Nanobody variants against a Streptomyces PadR family regulator

The nanobody covered a patch of a Streptomyces PadR family transcriptional regulator where two helices lie beside a short loop and a pair of strands. Nothing was measured at the bench; all structures and effects on binding were computed.

Target sequence: MTLATRAVVTALLARPTDEHYGLEIADAAGLPGGTIYPILIRLERLGWLESRWEDIDPQKEGRPPRRYYRFSEAGAQSATAALNKVDTNRQRRSSFRPQEGSA

Starting nanobody (VHH): EVQLVESGGGVVQPGGSLRLSCAASGFTISTHSLYWYRQAAGIERELIASIYPNGITYYVDSVKGRFTISRDNSENTMYLQMNSLRAEDTGLYYCTAARLHLGRGYSSRTKYWGQGTLVTVSS

In silico complex, binder last:
């Protein structure tokens, strides 16, 4: 997991049940806005995120619709597990390992 | 009828400890992601801790090492052990539960909130 991807996951895990658009996520992660979309696309392809287009009339609103992202429930726990491996978590729950093994 | 009821809040001195409980009824917590949020005056709710159905936990940096989230599925209750409390920990503490979605349920998500329990850290 790259440093930038870790920053994005951390920002999303701070509001794990909310929807966010790309520039909002980049700001929360401390990343330039142009770096966010490849990360979000990859996380969506992993099944960690899901996304939707905003349901607006662009002529009424005077702007294009935003793309909103959120964790899937499986994605939130997968992203947390990946962060915990990086952070070298404490052993209290090590006997509670998932069936997938120790990686 | 689905309910989450927080309890265990109170007044405590800096450096003290409290244990919050979140008792669930109307559903089984074992299949839900569970979260603690807090809300200080004039600030929006912030996540502080998560526990997922597979037992994995997450903490924001401001509470890591001081707070411990846990669940007891046999009592259908989640806990937050808060140690080394600071004045900035003062606020309303809310629990929430969200259900995992499988298959076609991308837009279908259940999310429940409790009413909150007040924690005041003051001398």
């Amino acid at each position: 997991m790259t440093l930038a991807t870790r920053a994005v996951v951390t920002a999303l895990l701070a509001r794990p049940t909310d929807e966010h658009y790309g520039l909002e996520i980049a700001d929360a992660a401390g990343l330039p806005g142009g770096t966010i979309y490849p990360i979000l696309i990859r996380l969506e392809r992993l099944g960690w995120l899901e996304s939707r287009w905003e349901d607006i009339d662009p002529q009424k609103e005077g702007r294009p619709p935003r793309r909103y992202y959120r964790f899937s429930e499986a994605g939130a726990q997968s992203a947390t597990a990946a962060l915990n491996k990086v952070d070298t978590n404490r052993q209290r729950r090590s006997s509670f390992r998932p069936q997938e093994g120790s990686a | 009828e689905v309910q989450l009821v927080e309890s265990g809040g109170g007044v405590v001195q800096p450096g003290g400890s409290l244990r919050l409980s979140c008792a669930a009824s109307g559903f089984t917590i074992s299949t839900h992601s569970l979260y603690w949020y807090r809300q200080a005056a004039g600030i929006e709710r912030e996540l502080i801790a998560s526990i997922y159905p597979n037992g994995i936990t997450y903490y924001v940096d401001s509470v890591k090492g001081r707070f411990t989230i846990s669940r007891d599925n046999s009592e259908n209750t989640m806990y937050l052990q808060m140690n080394s409390l600071r004045a900035e920990d003062t606020g309303l503490y809310y629990c929430t539960a969200a259900r995992l979605h499988l298959g076609r349920g991308y837009s279908s998500r259940t999310k429940y909130w409790g009413q909150g329990t007040l924690v005041t850290v003051s001398s």

Numbering is sequential along each chain and follows no antibody scheme. At the start, the binder's CDR2 loop lay on the helices, at target L13 and from A76 to N84. Binder Y35 and L47 met around target P16, while CDR3 reached target T17, E50 and the stretch from R70 to E73. Framework residues E44 and K64 formed salt bridges with target R15 and D87, respectively. This nanobody was the first running best.

Design 1 was N54F+T57Q, in CDR2. N54 had rested on target Q77, and T57 had shared a backbone hydrogen bond with target N84. With these changes, predicted binding went down. The complex could not be modelled reliably, so the cause stayed open, though a phenyl ring may have been too bulky beside Q77.

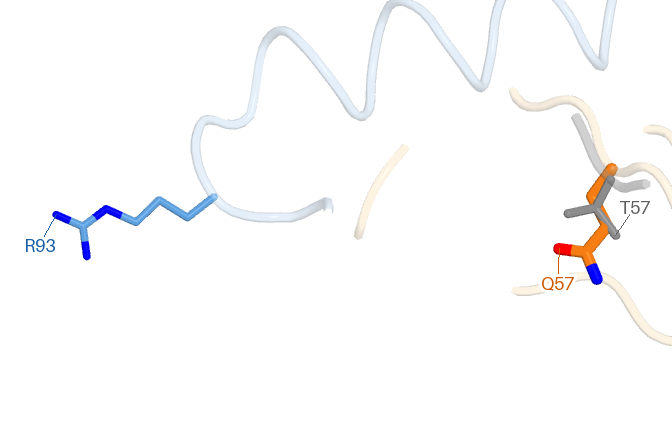
T57Q with target R93, showing the old side chain in gray, the new one in orange and the target in blue. The close-ups each come from a single predicted structure, whose polar contacts are dashed; the text counts only contacts that most of the models share.

Design 2 was Y58N+R109W. Y58, in CDR2, had touched target L13 and T80, while R109, in CDR3, had hydrogen bonded to the backbone of target F71, near the like-charged R70. The predicted interface was worse than that of the running best. No dependable pose emerged. Losing the ring at 58 may have outweighed any relief of charge repulsion.

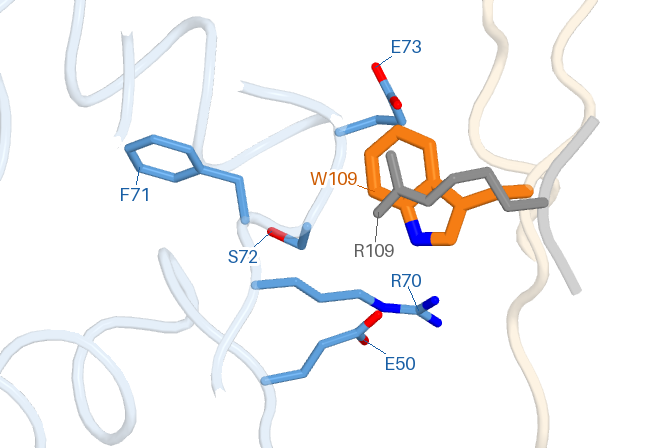
R109W, overlaid on the earlier pose, with target E50 and R70 through E73.

Design 3 was L100Y+L102R, in CDR3. L100 had leaned on target E73, and L102 had no lasting contact. The variant was predicted to perform far better than the running best and replaced it. In a shifted pose, Y100 lay against target E50, S72 and E73 and hydrogen bonded to E50. Binder Y106 gained contact with target T17 and a hydrogen bond to the E73 backbone. Tyrosine's broad ring and hydroxyl plausibly suited this polar patch, although R102, still without a steady partner, may have helped indirectly.

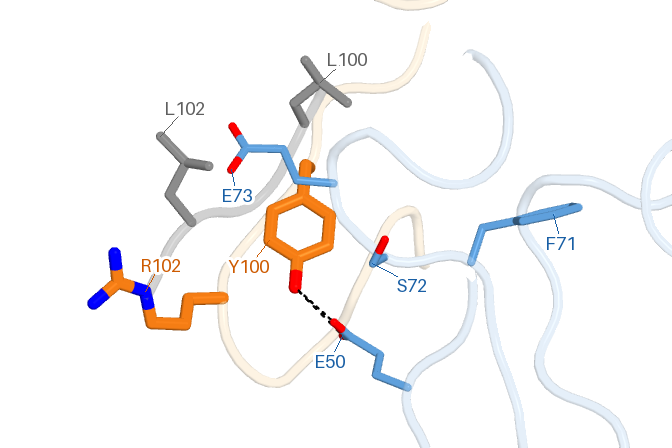
L100Y+L102R with target E50, F71, S72 and E73, the old binder overlaid on the new pose.

Design 4 was Y58L+Y106G. Y58 had covered target L13 and T80, and Y106 had engaged target T17 and E73. Versus the running best, it was predicted to bind far worse. Its placement was uncertain. Removing two rings probably cost buried surface, and glycine may have loosened CDR3.

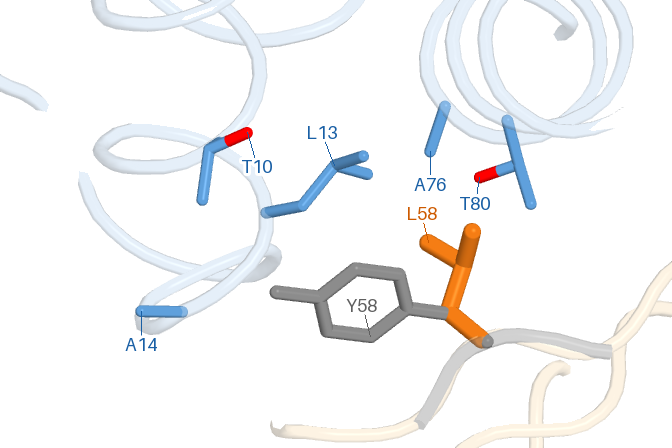
Y58L, overlaid on the earlier pose, with target T10, L13, A14, A76 and T80.

Design 5 was Y52N+K111S. Y52, in CDR2, had sat on target A76 and Q77, and K111, in CDR3, had touched and hydrogen bonded to target T17. Predicted binding fell sharply. There was no trustworthy structure to inspect, but both shorter side chains may have failed to reach their partners.

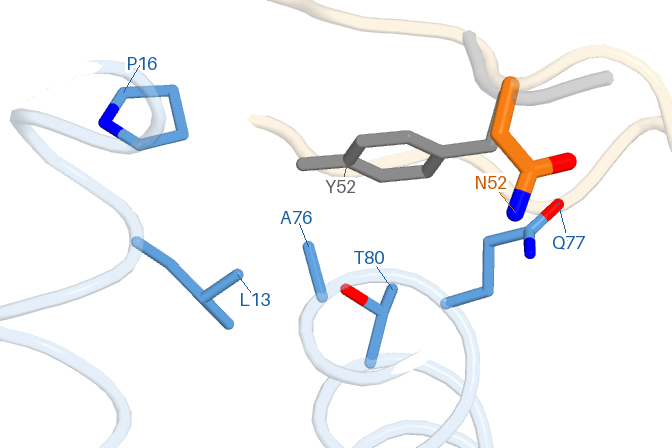
Y52N, overlaid on the earlier pose, with target L13, P16, A76, Q77 and T80.

Design 6 was Y52F+P53S. Y52 had contacted target A76 and Q77, and P53 had only grazed Q77. The computed interface was about as good as that of the running best, which was retained. F52 covered target A76, Q77 and T80, and S53 hydrogen bonded to target E73 and Q77. Binder N54 and Y106 lost their hydrogen bonds to Q77 and E73, respectively, so gains and losses may have cancelled.

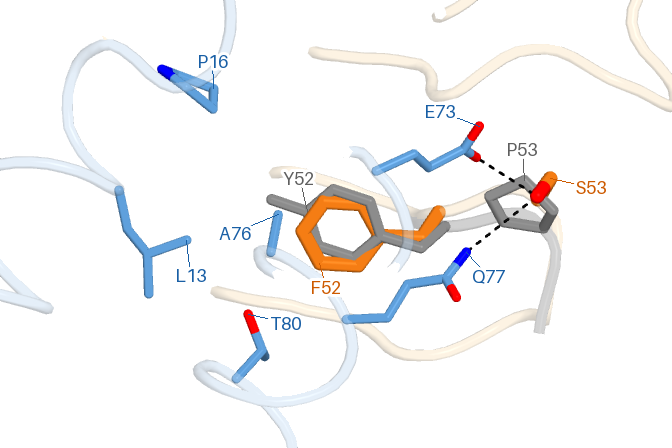
Y52F+P53S with target L13, P16, E73, A76, Q77 and T80.

Design 7 was Y52D+Y106R, replacing the ring on target A76 and Q77 and the ring at target T17 and E73. The variant was expected to perform far worse than the running best. It settled into no credible pose. Charged groups are costly to bury, and these were probably poor substitutes for aromatic surfaces.

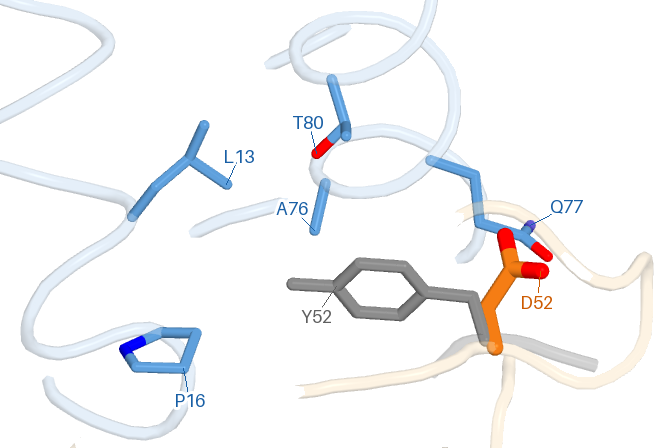
Y52D, overlaid on the earlier pose, with target L13, P16, A76, Q77 and T80.

Design 8 was Y52F+Y58F. Y52 had lain on target A76 and Q77, and Y58 on target L13 and T80. Versus the running best, it was predicted to bind better, and both changes were carried forward. F52 added target T80, while F58 kept only L13. Binder Y106 gained packing on target E73, and K111 lost its packing on T17. Rings without hydroxyls may have been easier to bury on this partly nonpolar helical face, but neither change was tested alone.

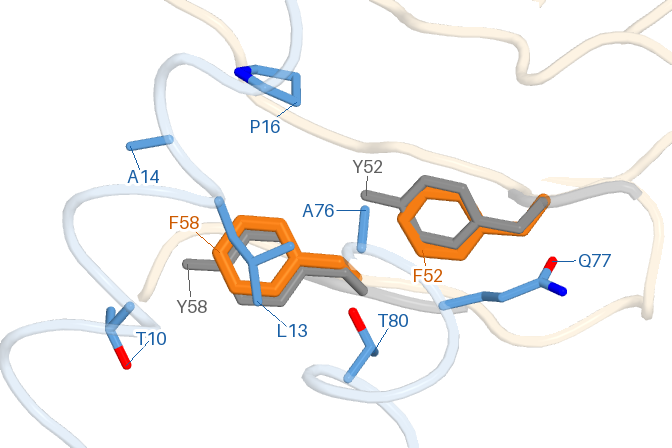
Y52F+Y58F with target T10, L13, A14, P16, A76, Q77 and T80.

Design 9 was I56F+K111E. I56, in CDR2, had rested on target T80 and A81, while K111 now had no stable partner. Modelled binding dropped steeply. F56 additionally reached target N84, E111 touched T17, and binder F58 gained target T10 and A14. However, the pose moved and binder Y100 lost target E50 and S72. The larger ring or the reversed charge may have tilted CDR3 out of place.

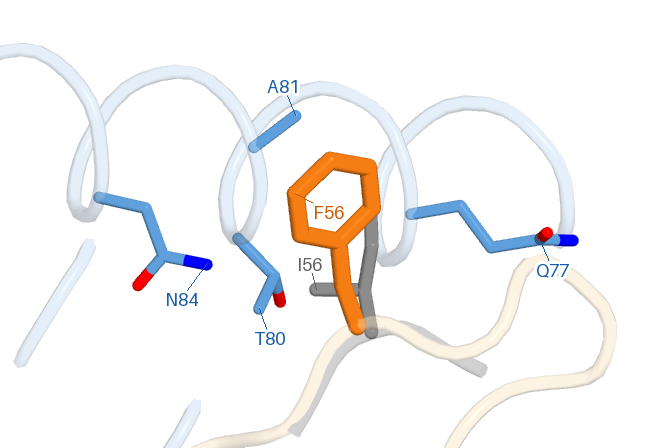
I56F with target Q77, T80, A81 and N84.

Design 10 was Y100R+Y106N. Y100 had engaged target E50, S72 and E73, and Y106 target T17 and E73. The predicted interface was far worse than that of the running best, with no reliable geometry. Any attraction between arginine and the target's glutamates apparently could not make up for two lost rings.

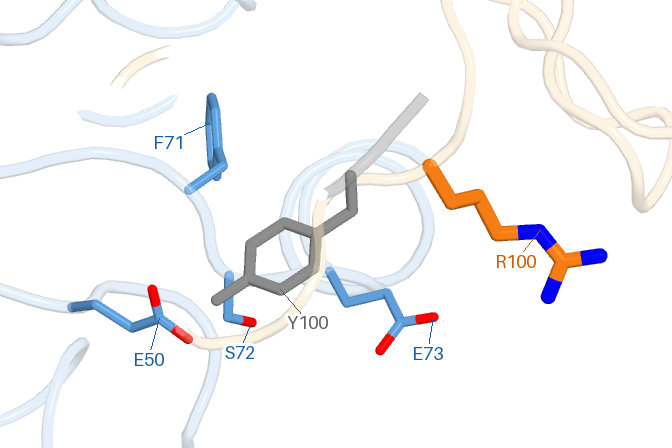
Y100R with target E50, F71, S72 and E73.

Design 11 was Y35F+F58E. Y35, in CDR1, had touched target P16 and T17, and F58 had touched target L13. The variant was predicted to perform far worse than the running best and could not be placed with confidence. A carboxylate beside leucine seemed the likelier cause, though the missing hydroxyl at 35 could also have mattered.

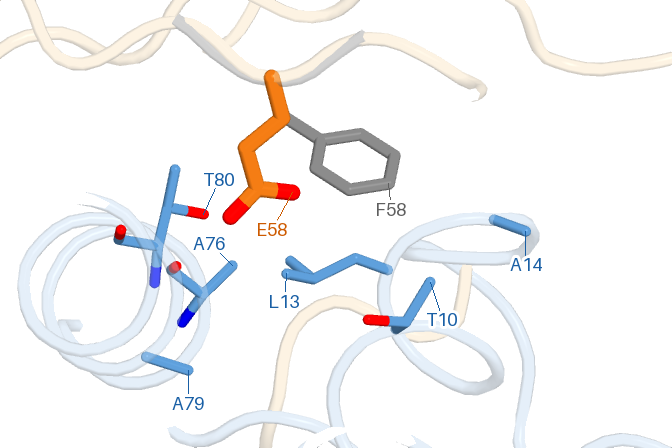
F58E, overlaid on the earlier pose, with target T10, L13, A14, A76, A79 and T80.

Design 12 was F58Y+Y106R. F58 had met target L13, and Y106 target T17 and E73. Compared with the running best, it was expected to bind far worse. Y58 regained target T80, but R106 merely brushed target E50 and R70. As the pose shifted, binder Y100 lost E50, and a backbone hydrogen bond to R70 passed from binder G103 to S107. Every replacement of Y106 had accompanied a large setback, suggesting that its ring mattered.

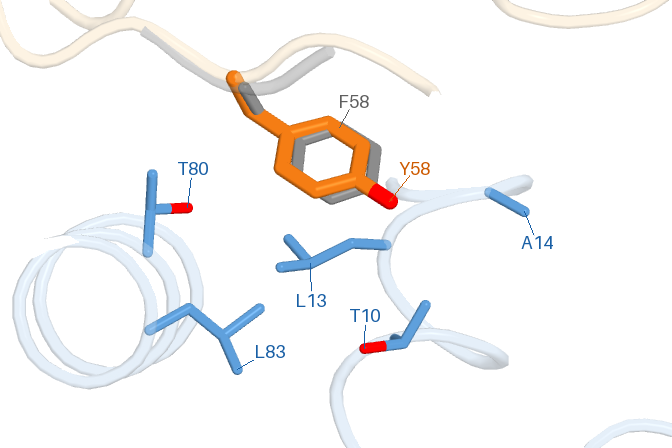
F58Y with target T10, L13, A14, T80 and L83.

Design 13 was I56L+G105V. I56 had covered target T80 and A81, and G105, in CDR3, had skimmed target R70. Predicted binding went far down. L56 kept both contacts, while V105 scarcely reached target S51. Binder Y100 lost target E50, and G103 its bond to R70. Valine may have restricted a loop shape that glycine allowed.

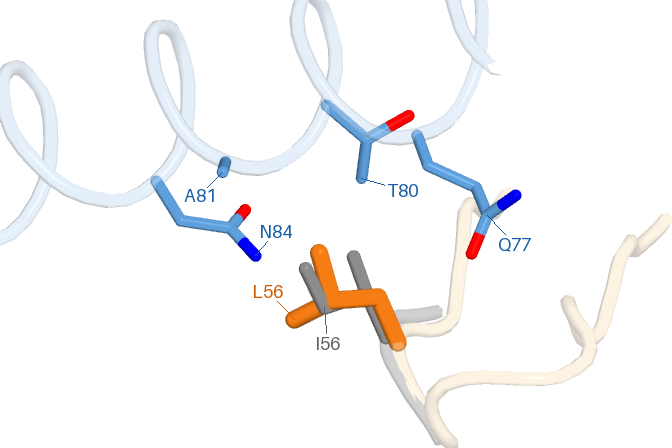
I56L with target Q77, T80, A81 and N84.

Design 14 was N54D+F58Y, at residues that had touched target Q77 and L13, respectively. The computed interface was far poorer than that of the running best. D54 kept Q77 and added a backbone hydrogen bond to it, and Y58 added target T80. In the shifted pose, binder S107 bonded to target E50 and R70 in place of Y100 and G103, and binder R109 approached R70. That repulsion may have contributed, but the contacts did not clearly explain so large a loss.

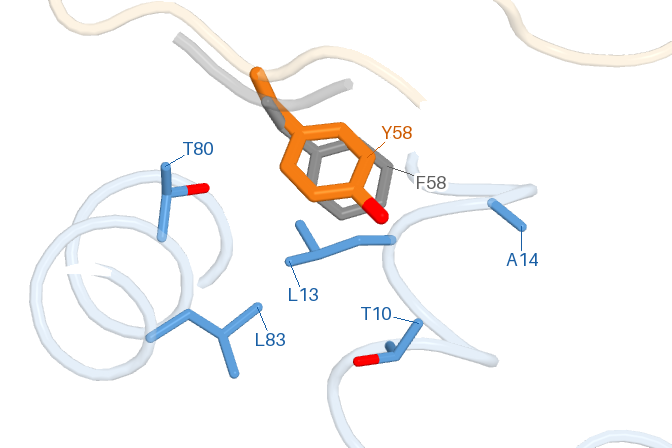
F58Y beside target T10, L13, A14, T80 and L83.

Design 15 was Y100W+R104N, in CDR3. Y100 had engaged target E50, S72 and E73, while R104 had lightly touched target R70. The variant was predicted to perform worse than the running best. W100 kept only E73 and hydrogen bonded to the backbone of target F71, and N104 found no steady partner. The pose shifted, with binder Y106 moving to target E19, E50 and S51. The larger indole may have fitted this site less well than tyrosine.

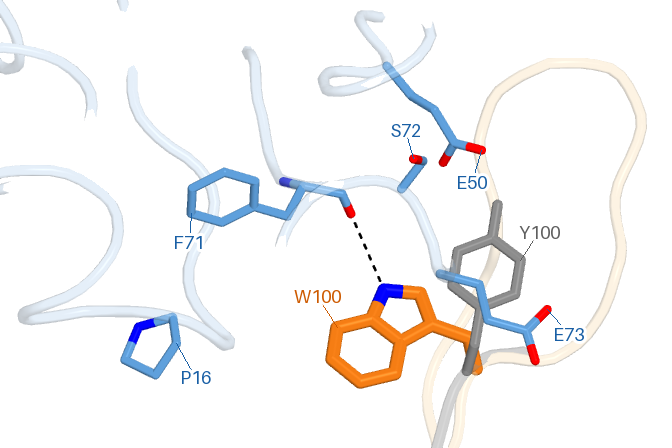
Y100W with target P16, E50, F71, S72 and E73.

Design 16 was P53T+R109I. P53 had hardly reached target Q77, and R109 had no persistent contact. Versus the running best, it was predicted to bind better, and it was kept. T53 hydrogen bonded to Q77, and I109 nestled against target T17 and R70, so both changes plausibly put idle positions to use. Binder Y106 gained target E19, E50 and S51. Y100 lost target E50 and G103 its bond to R70, suggesting that those losses alone had not caused the earlier setbacks.

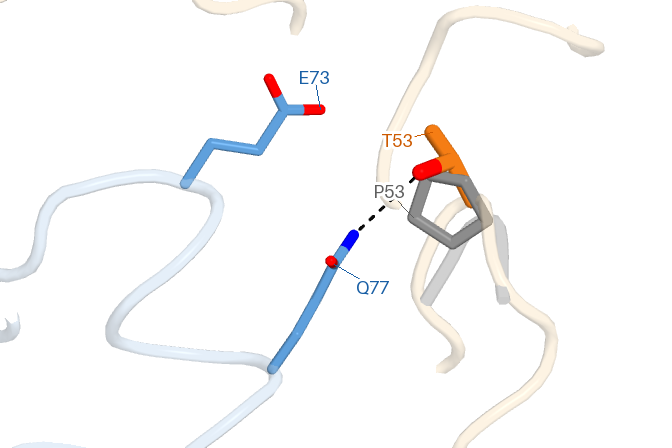
P53T with target E73 and Q77.

Design 16 was the best overall, with a confidently modelled interface and far better predicted binding than the start. It carried Y52F+P53T+Y58F+L100Y+L102R+R109I.

Final sequence: EVQLVESGGGVVQPGGSLRLSCAASGFTISTHSLYWYRQAAGIERELIASIFTNGITFYVDSVKGRFTISRDNSENTMYLQMNSLRAEDTGLYYCTAARYHRGRGYSSITKYWGQGTLVTVSS

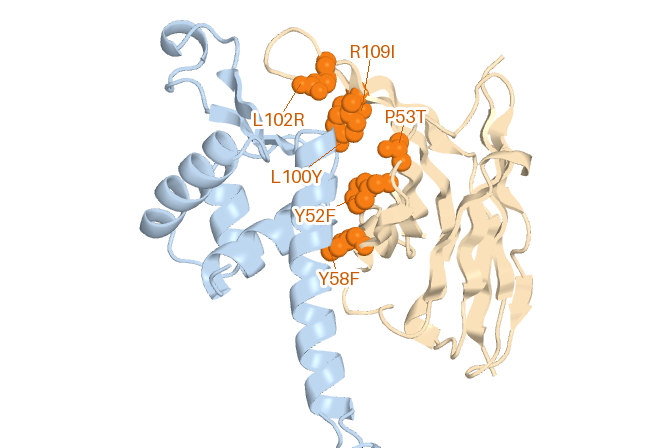
The final complex, with the target pale blue, the binder pale orange and side chains that differ from the start as orange spheres.

On the target's helices, the predictions favored nonpolar CDR2 side chains: F52 on target A76, Q77 and T80, F58 on L13, and I56 on T80 and A81, with the small, neutral T53 and N54 beside Q77. Binder Y35 and L47 around target P16, T57 at N84 and K64 at D87 completed that side. On the more polar strands and loops, they favored two CDR3 tyrosines, Y100 on target S72 and E73 and Y106 across E19, E50, S51, R52 and R70. These were supported by hydrogen bonds from binder S107 to target E50 and R70 and from K111 to T17, and by the uncharged I109 beside target R70.

The predictions disfavored small or charged replacements for the rings at binder 52, 58, 100 and 106, and variants with extra bulk at 56, 100 or 105 or acids at 54 or 111. Because changes always came in pairs, each single-position preference remains an inference.